# Side-chain changes in a minibinder against a SnoaL-like protein

## The starting design and its footprint

The starting design is a 64-residue minibinder that rests its first and third helices against a SnoaL-like domain-containing protein from Actinomycetes. All structures and effects described here come from comparing computed models, and none is measured.

Target sequence: MPDATAAAVHEHVRAFNARDLDALMRGFTEDAVWITGTTTVRGHAALTELFAGAMAELLPTLTVQSLLAGTDRAACQLVETLTVAGEQRICSIAGFYELRDGRIASAKIYREGSADV

Starting binder sequence: SIIDIFLDILRNFVPLTKRQWRKLKKVLRPYEGKSGIKIMKAIKKFLYKVLVLGEDLDSDDDDN

Predicted structure:
């Protein structure tokens, strides 16, 4: 159902912004993959370390700008804000998600301005 | 690697030179396989030294 797919993406963003690693990880299948550029991170153990690091230190915040959801796929425009050396900095992101059983099974992330795919 | 992802994320936020990015990657090499929190702490320390303190972290003994 598209509503459930949209809810899964919104819950991912909520958990990330809350720094709630346990809630964040419950939103992934056990074999989930996270793809950005030429790098792929696979499985709960590696994803846990990725997101623990990503949520640490630089005060990251994700804001959903636009979300298109199908039955088991979603495309999302987001803004990510970081605080680096006391300065707030902003980047636009596009995420393409595949769900399985209401959980994220794969995500492909594009960052505006990056040459890497 | 998780290190590569963190650097890809930060490339769009932080105005480091190509040389400074290469130095950061070299500094992070011993952290390969370490926890994501430890890696990000090391990144933050490097960024503070370069962006706040203005330190040139390149070294002439890179020729070893």
């Amino acid at each position: 159902m598209p509503d459930a797919t949209a809810a899964a993406v919104h819950e991912h963003v909520r958990a990330f912004n809350a720094r709630d690693l346990d809630a964040l990880m419950r939103g992934f299948t056990e074999d989930a993959v996270w793809i950005t550029g030429t790098t792929t991170v696979r499985g709960h153990a590696a994803l846990t370390e990725l997101f623990a690091g990503a949520m640490a230190e630089l005060l990251p915040t994700l804001t959903v700008q636009s979300l298109l959801a199908g039955t088991d796929r979603a495309a999302c425009q987001l803004v990510e804000t970081l605080t680096v050396a006391g300065e707030q900095r902003i980047c636009s992101i596009a995420g393409f998600y595949e769900l399985r059983d209401g959980r994220i099974a794969s995500a492909k992330i594009y960052r505006e301005g990056s040459a890497d795919v | 690697s998780i290190i590569d992802i963190f650097l890809d994320i930060l490339r769009n936020f932080v105005p480091l030179t190509k040389r400074q990015w290469r130095k950061l990657k070299k500094v992070l090499r011993p952290y390969e396989g370490k926890s994501g929190i430890k890696i990000m702490k090391a990144i933050k320390k490097f960024l503070y030294k370069v962006l706040v303190l203005g330190e040139d972290l390149d070294s002439d003994d890179d020729d070893n």

Along the binder's first helix, Ile2, Ile5 and Phe6 gather around target Leu50, and Ile9 meets target Arg111. Binder Phe13 lies on the target strands carrying Glu80, Leu82 and Arg89 to Cys91. The binder's third helix runs against a target helix, with Ile37 on target Ala52 and with Met40, Lys41 and Lys44 around target Glu57.

Each mutant is built from and compared with the reference, meaning the best design so far.

## The Glu57 surface and the middle of the first helix

With p.Lys41Ile in place, predicted binding falls sharply. Binder Lys41 lies against target Glu57, whereas the mutant cannot be placed on the target with confidence. The change both removes a positive charge beside an acid and puts a β-branched side chain into a helix, and this mutant alone cannot separate the two effects.

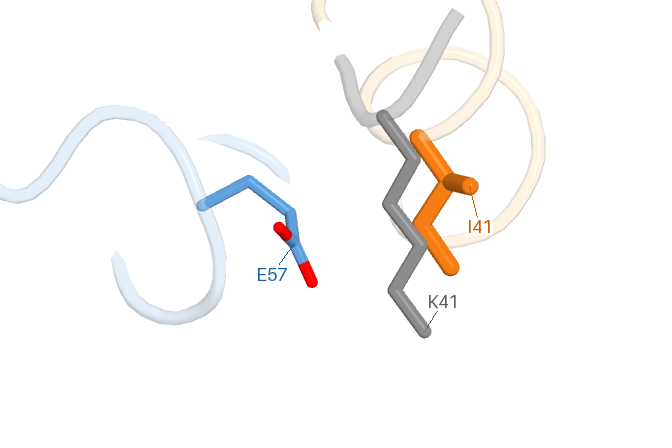
The p.Lys41Ile change beside target Glu57, with the old side chain in gray, the new one in orange and the target in blue. In every panel, a dashed line is a polar contact in that particular model; the text goes by what most predictions agree on, which may be fewer bonds.

Following p.Arg11Tyr, the binder is expected to hold the target about as tightly as the reference. Neither side chain keeps a steady contact with the target, which probably explains the tolerance. Binder Asn12 gains a hydrogen bond to the backbone of target Glu112 and touches target Gly113, without evident benefit, and the change is not kept.

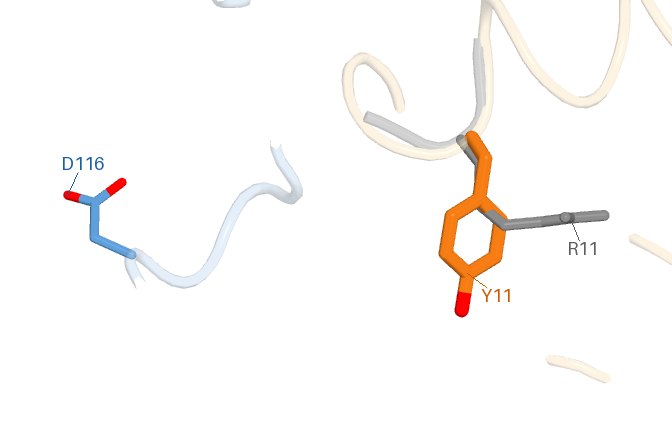
The p.Arg11Tyr change, shown with target Asp116.

The next mutant carries p.Leu10Val, and the computed verdict is roughly neutral for binding. Binder Leu10 only grazes target Leu58 and Leu82, so little seems to be lost when the shorter valine falls out of reach. The reference stands.

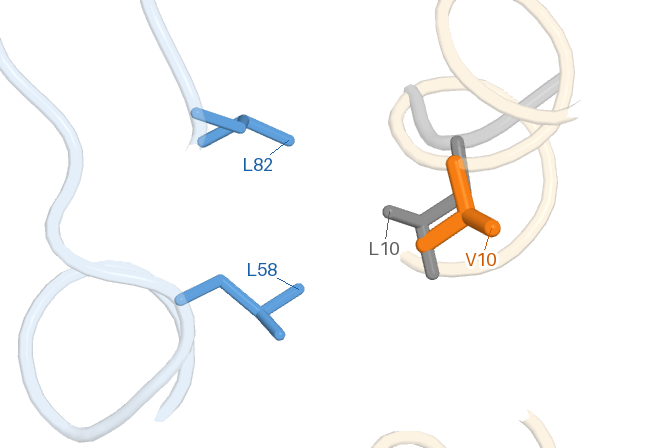
The p.Leu10Val change, with target Leu58 and Leu82.

Swapped into the reference, p.Lys41Leu leaves predicted binding essentially unaltered and is not retained. Leucine lies against target Glu57 as lysine does, so a charge at binder position 41 appears dispensable. The earlier loss with isoleucine more likely reflects shape, since branching close to the backbone suits a helix less well.

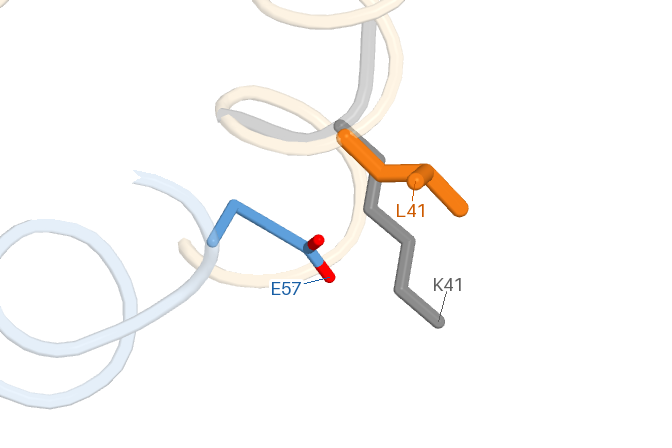
The p.Lys41Leu change beside target Glu57.

## The target helix from Ala46 to Glu57

With p.Ile2Met in place, modelled binding rises, and this mutant becomes the reference. Methionine touches target Glu49 and Leu50 just as isoleucine does, while binder Ile5 loses contact with target Leu50. A flexible chain may settle more easily here, but the contacts do not explain the gain.

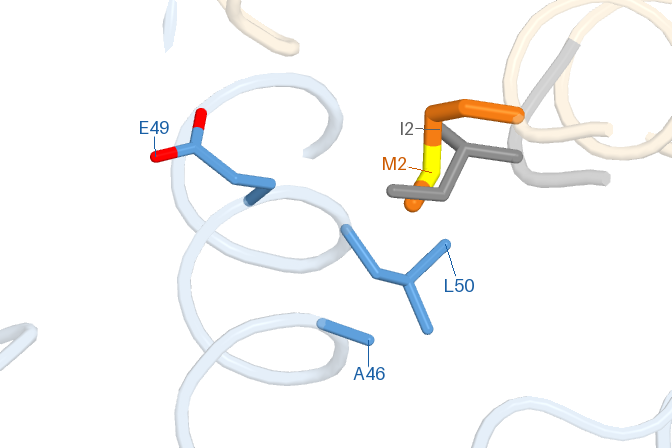
The p.Ile2Met change, with target Ala46, Glu49 and Leu50.

Following p.Ile37Tyr, p.Met40Thr and p.Lys41Asn, the design is predicted to bind far less tightly. In the reference, binder Ile37 covers target Ala52, binder Met40 spans target Gly53, Glu57 and Leu58, and binder Lys41 adjoins the same glutamate. The mutant has no reliable docked position. A bulky ring and two short polar residues plausibly match this surface poorly, though no single change can be blamed.

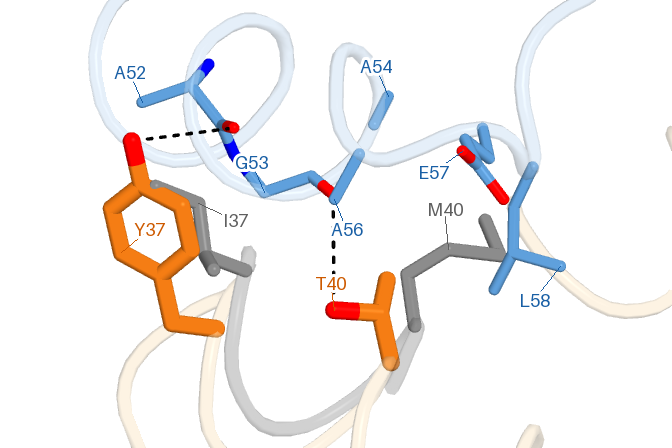
The p.Met40Thr and p.Ile37Tyr changes, with target Ala52, Gly53, Glu57 and Leu58.

## The target strands and the Thr38 loop

A further mutant combines p.Ile5Ala, p.Asn12Ser and p.Phe13Tyr, and the computed verdict is stabilizing for binding. Binder Tyr13 preserves the ring's packing on the target strands and the backbone hydrogen bond to target Arg89, while its hydroxyl adds a hydrogen bond to target Glu80. Binder Ala5 still touches target Thr39, and binder Ser12 keeps target Arg111 but leaves Cys91.

Elsewhere, binder Asp8 gains hydrogen bonds to the backbone of target Thr38 and Thr39, and binder Met2 reaches target Ala46. Binder Pro15 and Lys44 lose touch with target Arg89 and Leu58, respectively. The new hydrogen bonds offer a plausible explanation, but credit belongs to the three changes together, and all pass into the new reference.

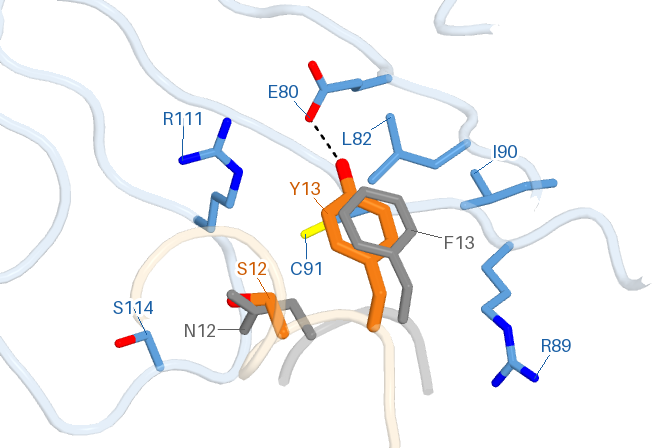
The p.Phe13Tyr and p.Asn12Ser changes, with target Glu80, Leu82, Arg89, Cys91 and Arg111.

Introduced into this reference, p.Met2Phe, p.Tyr13Asp and p.Lys44Arg severely impair predicted binding. No dependable complex emerges. The changes affect separate patches, since binder Met2 lies by target Leu50, binder Tyr13 bonds to target Glu80, and binder Lys44 forms a salt bridge with target Glu57. Placing an acid near that Glu80 is chemically suspect, although this mutant does not isolate it.

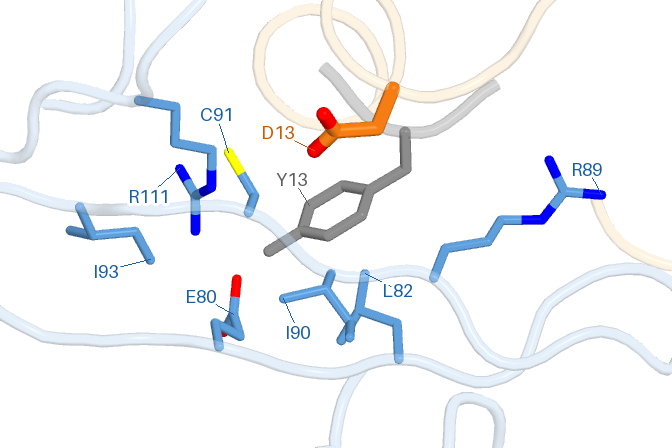
The p.Tyr13Asp change laid onto the reference pose, with target Glu80, Leu82, Arg89 and Cys91.

## Contacts across both binder helices

With p.Phe6Arg, p.Lys44Ser and p.Leu57Phe in place, predicted binding falls. Binder Arg6 keeps the ring's contacts with target Leu50 and Gly53 and adds hydrogen bonds to the target backbone at Glu49 and Leu50. Binder Ser44 hydrogen-bonds to target Glu57 but cannot form the salt bridge, and binder position 57 stays off the interface. Binder Asp8 also loses its bonds to the target backbone, so the polar losses may outweigh the additions.

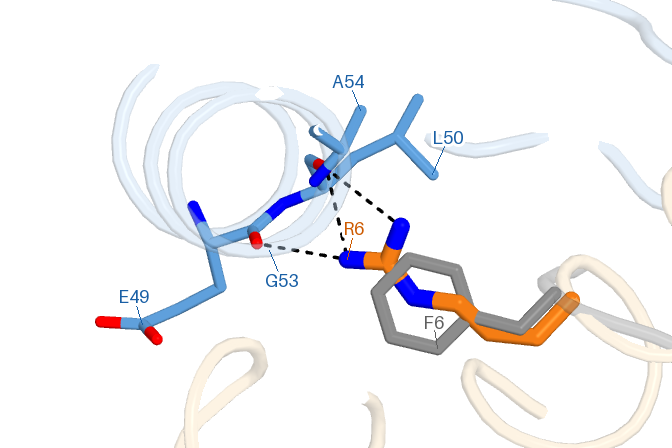
The p.Phe6Arg change, with target Glu49, Leu50, Gly53 and Ala54.

Following p.Asp8Tyr, p.Ile37Thr and p.Lys41Asn, the binder is expected to attach much less tightly. Binder Tyr8 rests on target Thr36 and Gly37, giving up the aspartate's hydrogen bonds to target Thr38 and Thr39. The shorter binder residues Thr37 and Asn41 only brush the target helix, and binder Ile9 leaves target Thr36. Both helices seem to loosen, outweighing any relief from removing a negative charge near target Asp116.

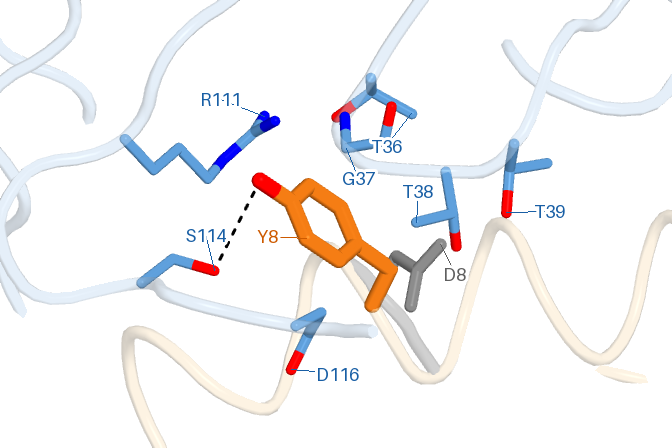
The p.Asp8Tyr change, with target Thr36 to Thr39 and Asp116.

For the mutant carrying p.Leu10Ile, p.Glu32Lys and p.Lys44Arg, the computed verdict is destabilizing for binding. Binder position 10 remains marginal, and position 32 makes no steady target contact. Binder Arg44 keeps the salt bridge with target Glu57 but loses lysine's hydrogen bond to that residue's backbone. Binder Asp8 releases the target backbone and binder Ile9 parts from target Thr36, suggesting a shift that cannot be traced to one change.

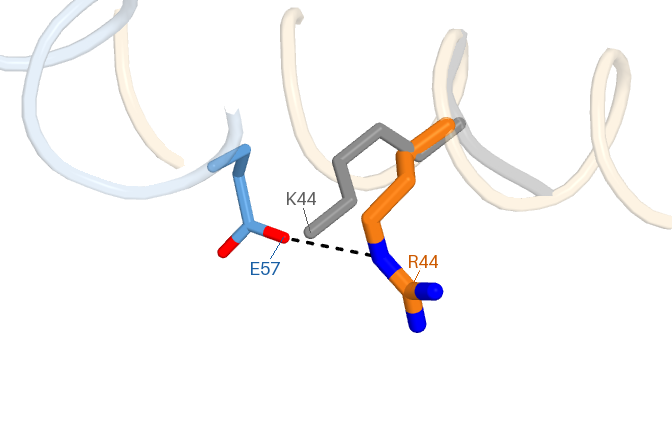
The p.Lys44Arg change beside target Glu57.

Swapped into the reference, p.Ile9Phe, p.Ser12Asn and p.Tyr13Phe greatly weaken modelled binding, leaving the binder's placement uncertain. Binder Phe13 lacks the hydroxyl that bonds to target Glu80, and a ring at binder position 9 may crowd target Thr36 and Arg111. Because binder Asn12 and Phe13 are compatible with docking in the starting design, suspicion falls on Phe9, without proof.

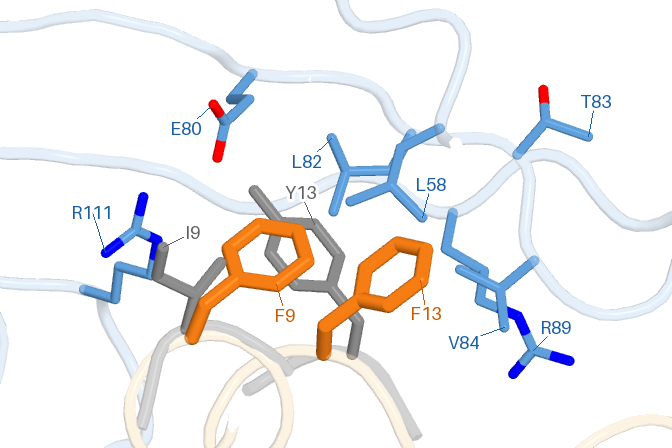
The p.Tyr13Phe and p.Ile9Phe changes laid onto the reference pose, with target Glu80, Leu82, Arg89 and Arg111.

With p.Phe6Ile, p.Lys41Arg and p.Leu51Arg in place, predicted binding drops steeply. Binder Ile6 scarcely reaches target Leu50, and binder Asp8 loses its bond to the backbone of target Thr39. Binder Arg51 exchanges packing on target Ala85 for a salt bridge with target Glu87, close to the like charge of target Arg89. Binder Arg41 pairs with target Glu57, but these ion pairs apparently cannot make up for the lost packing.

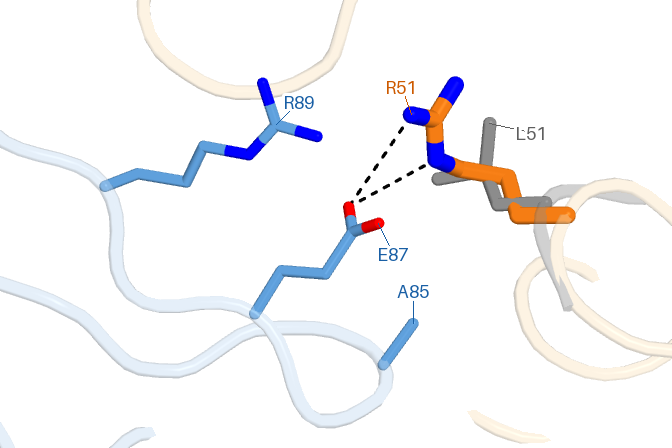
The p.Leu51Arg change, with target Ala85, Glu87 and Arg89.

## The contact face of the first helix

Following p.Ile9Asp, the design is predicted to bind far more weakly. Binder Ile9 lies against target Thr36 and Arg111, whereas the mutant finds no convincing arrangement. Despite the nearby arginine, the site seems to need nonpolar bulk, and shielding a carboxylate from water is probably costly.

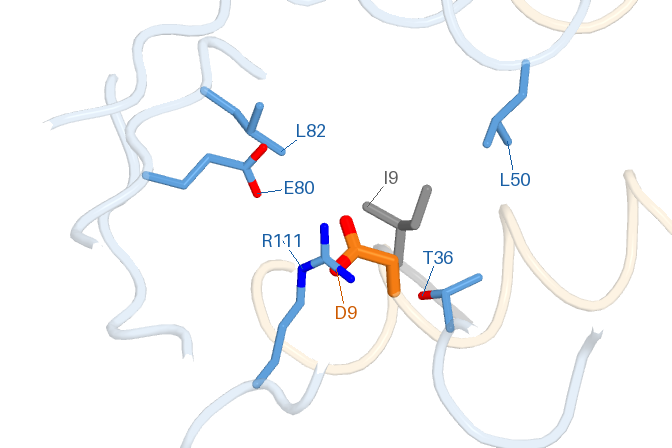
The p.Ile9Asp change laid onto the reference pose, with target Thr36, Leu50, Glu80, Leu82 and Arg111.

When the sole change is p.Tyr13Asp, the computed verdict is strongly destabilizing for binding, and the docking is again unreliable. Aspartate removes the ring that covers target Leu82 and Arg89 to Cys91, and it probably repels target Glu80. This change could by itself account for the loss in the earlier triple mutant that contains it, though it says nothing about the other two.

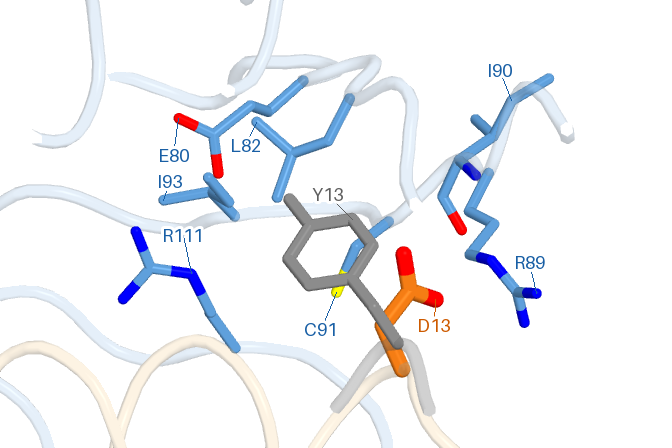
The p.Tyr13Asp change laid onto the reference pose, with target Glu80, Leu82, Arg89, Ile90 and Cys91.

Swapped into the reference, p.Met2Ile boosts predicted binding and is kept. Isoleucine retains target Ala46 and Leu50 and gives up Glu49, which does not explain the gain. Since the opposite change is favored earlier, the preference probably depends on the intervening changes at binder positions 5, 12 and 13.

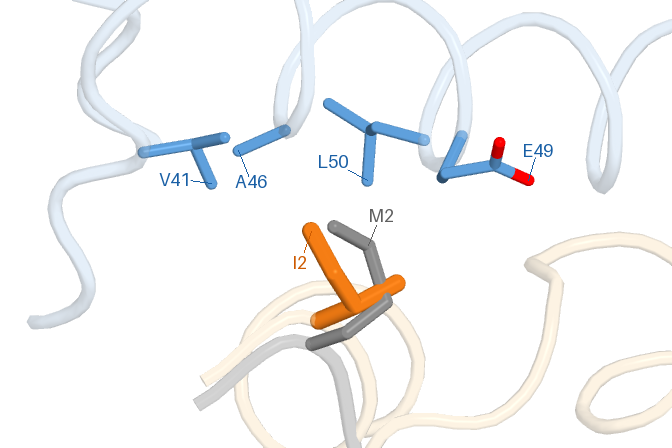
The p.Met2Ile change, with target Val41, Ala46, Glu49 and Leu50.

## The interface as a whole

This last mutant is the best design overall, with a confidently modelled interface and far better predicted binding than the start. It differs from the start only by p.Ile5Ala, p.Asn12Ser and p.Phe13Tyr.

Final binder sequence: SIIDAFLDILRSYVPLTKRQWRKLKKVLRPYEGKSGIKIMKAIKKFLYKVLVLGEDLDSDDDDN

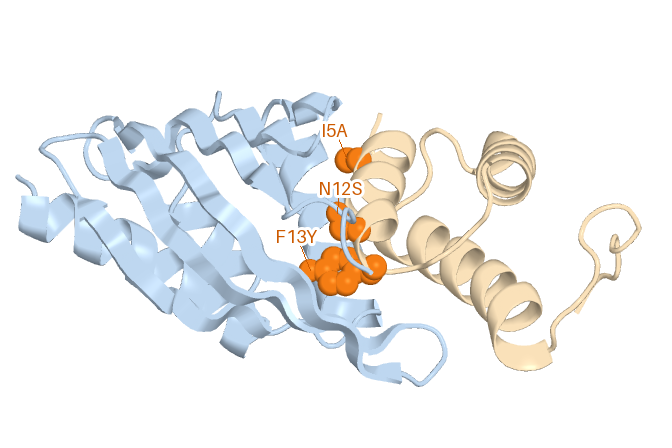
The final complex, with the target in pale blue, the binder in pale orange and the side chains that differ from the start as orange spheres.

On the binder's first helix, the predictions favor nonpolar packing flanked by well-placed hydrogen bonds. Position 13 suits an aromatic ring, with tyrosine reaching target Glu80 in the company of small residues at binder positions 5 and 12. Binder Asp8 engages the target backbone at Thr38 and Thr39, and every mutant that loses these bonds fares worse, although always with several changes. Binder Ile9 and Phe6 supply packing, together with isoleucine or methionine at position 2, depending on context.

On the binder's third helix, the models favor keeping hydrophobic Ile37, Met40 and Leu51, with Lys44 facing target Glu57, though this evidence comes from combined changes. In the starting background, binder position 41 accepts lysine or leucine, and positions 10 and 11 tolerate valine and tyrosine, respectively. The predictions argue most directly against aspartate at binder positions 9 and 13 and isoleucine at 41, and more tentatively against trading nonpolar packing for extra charged contacts.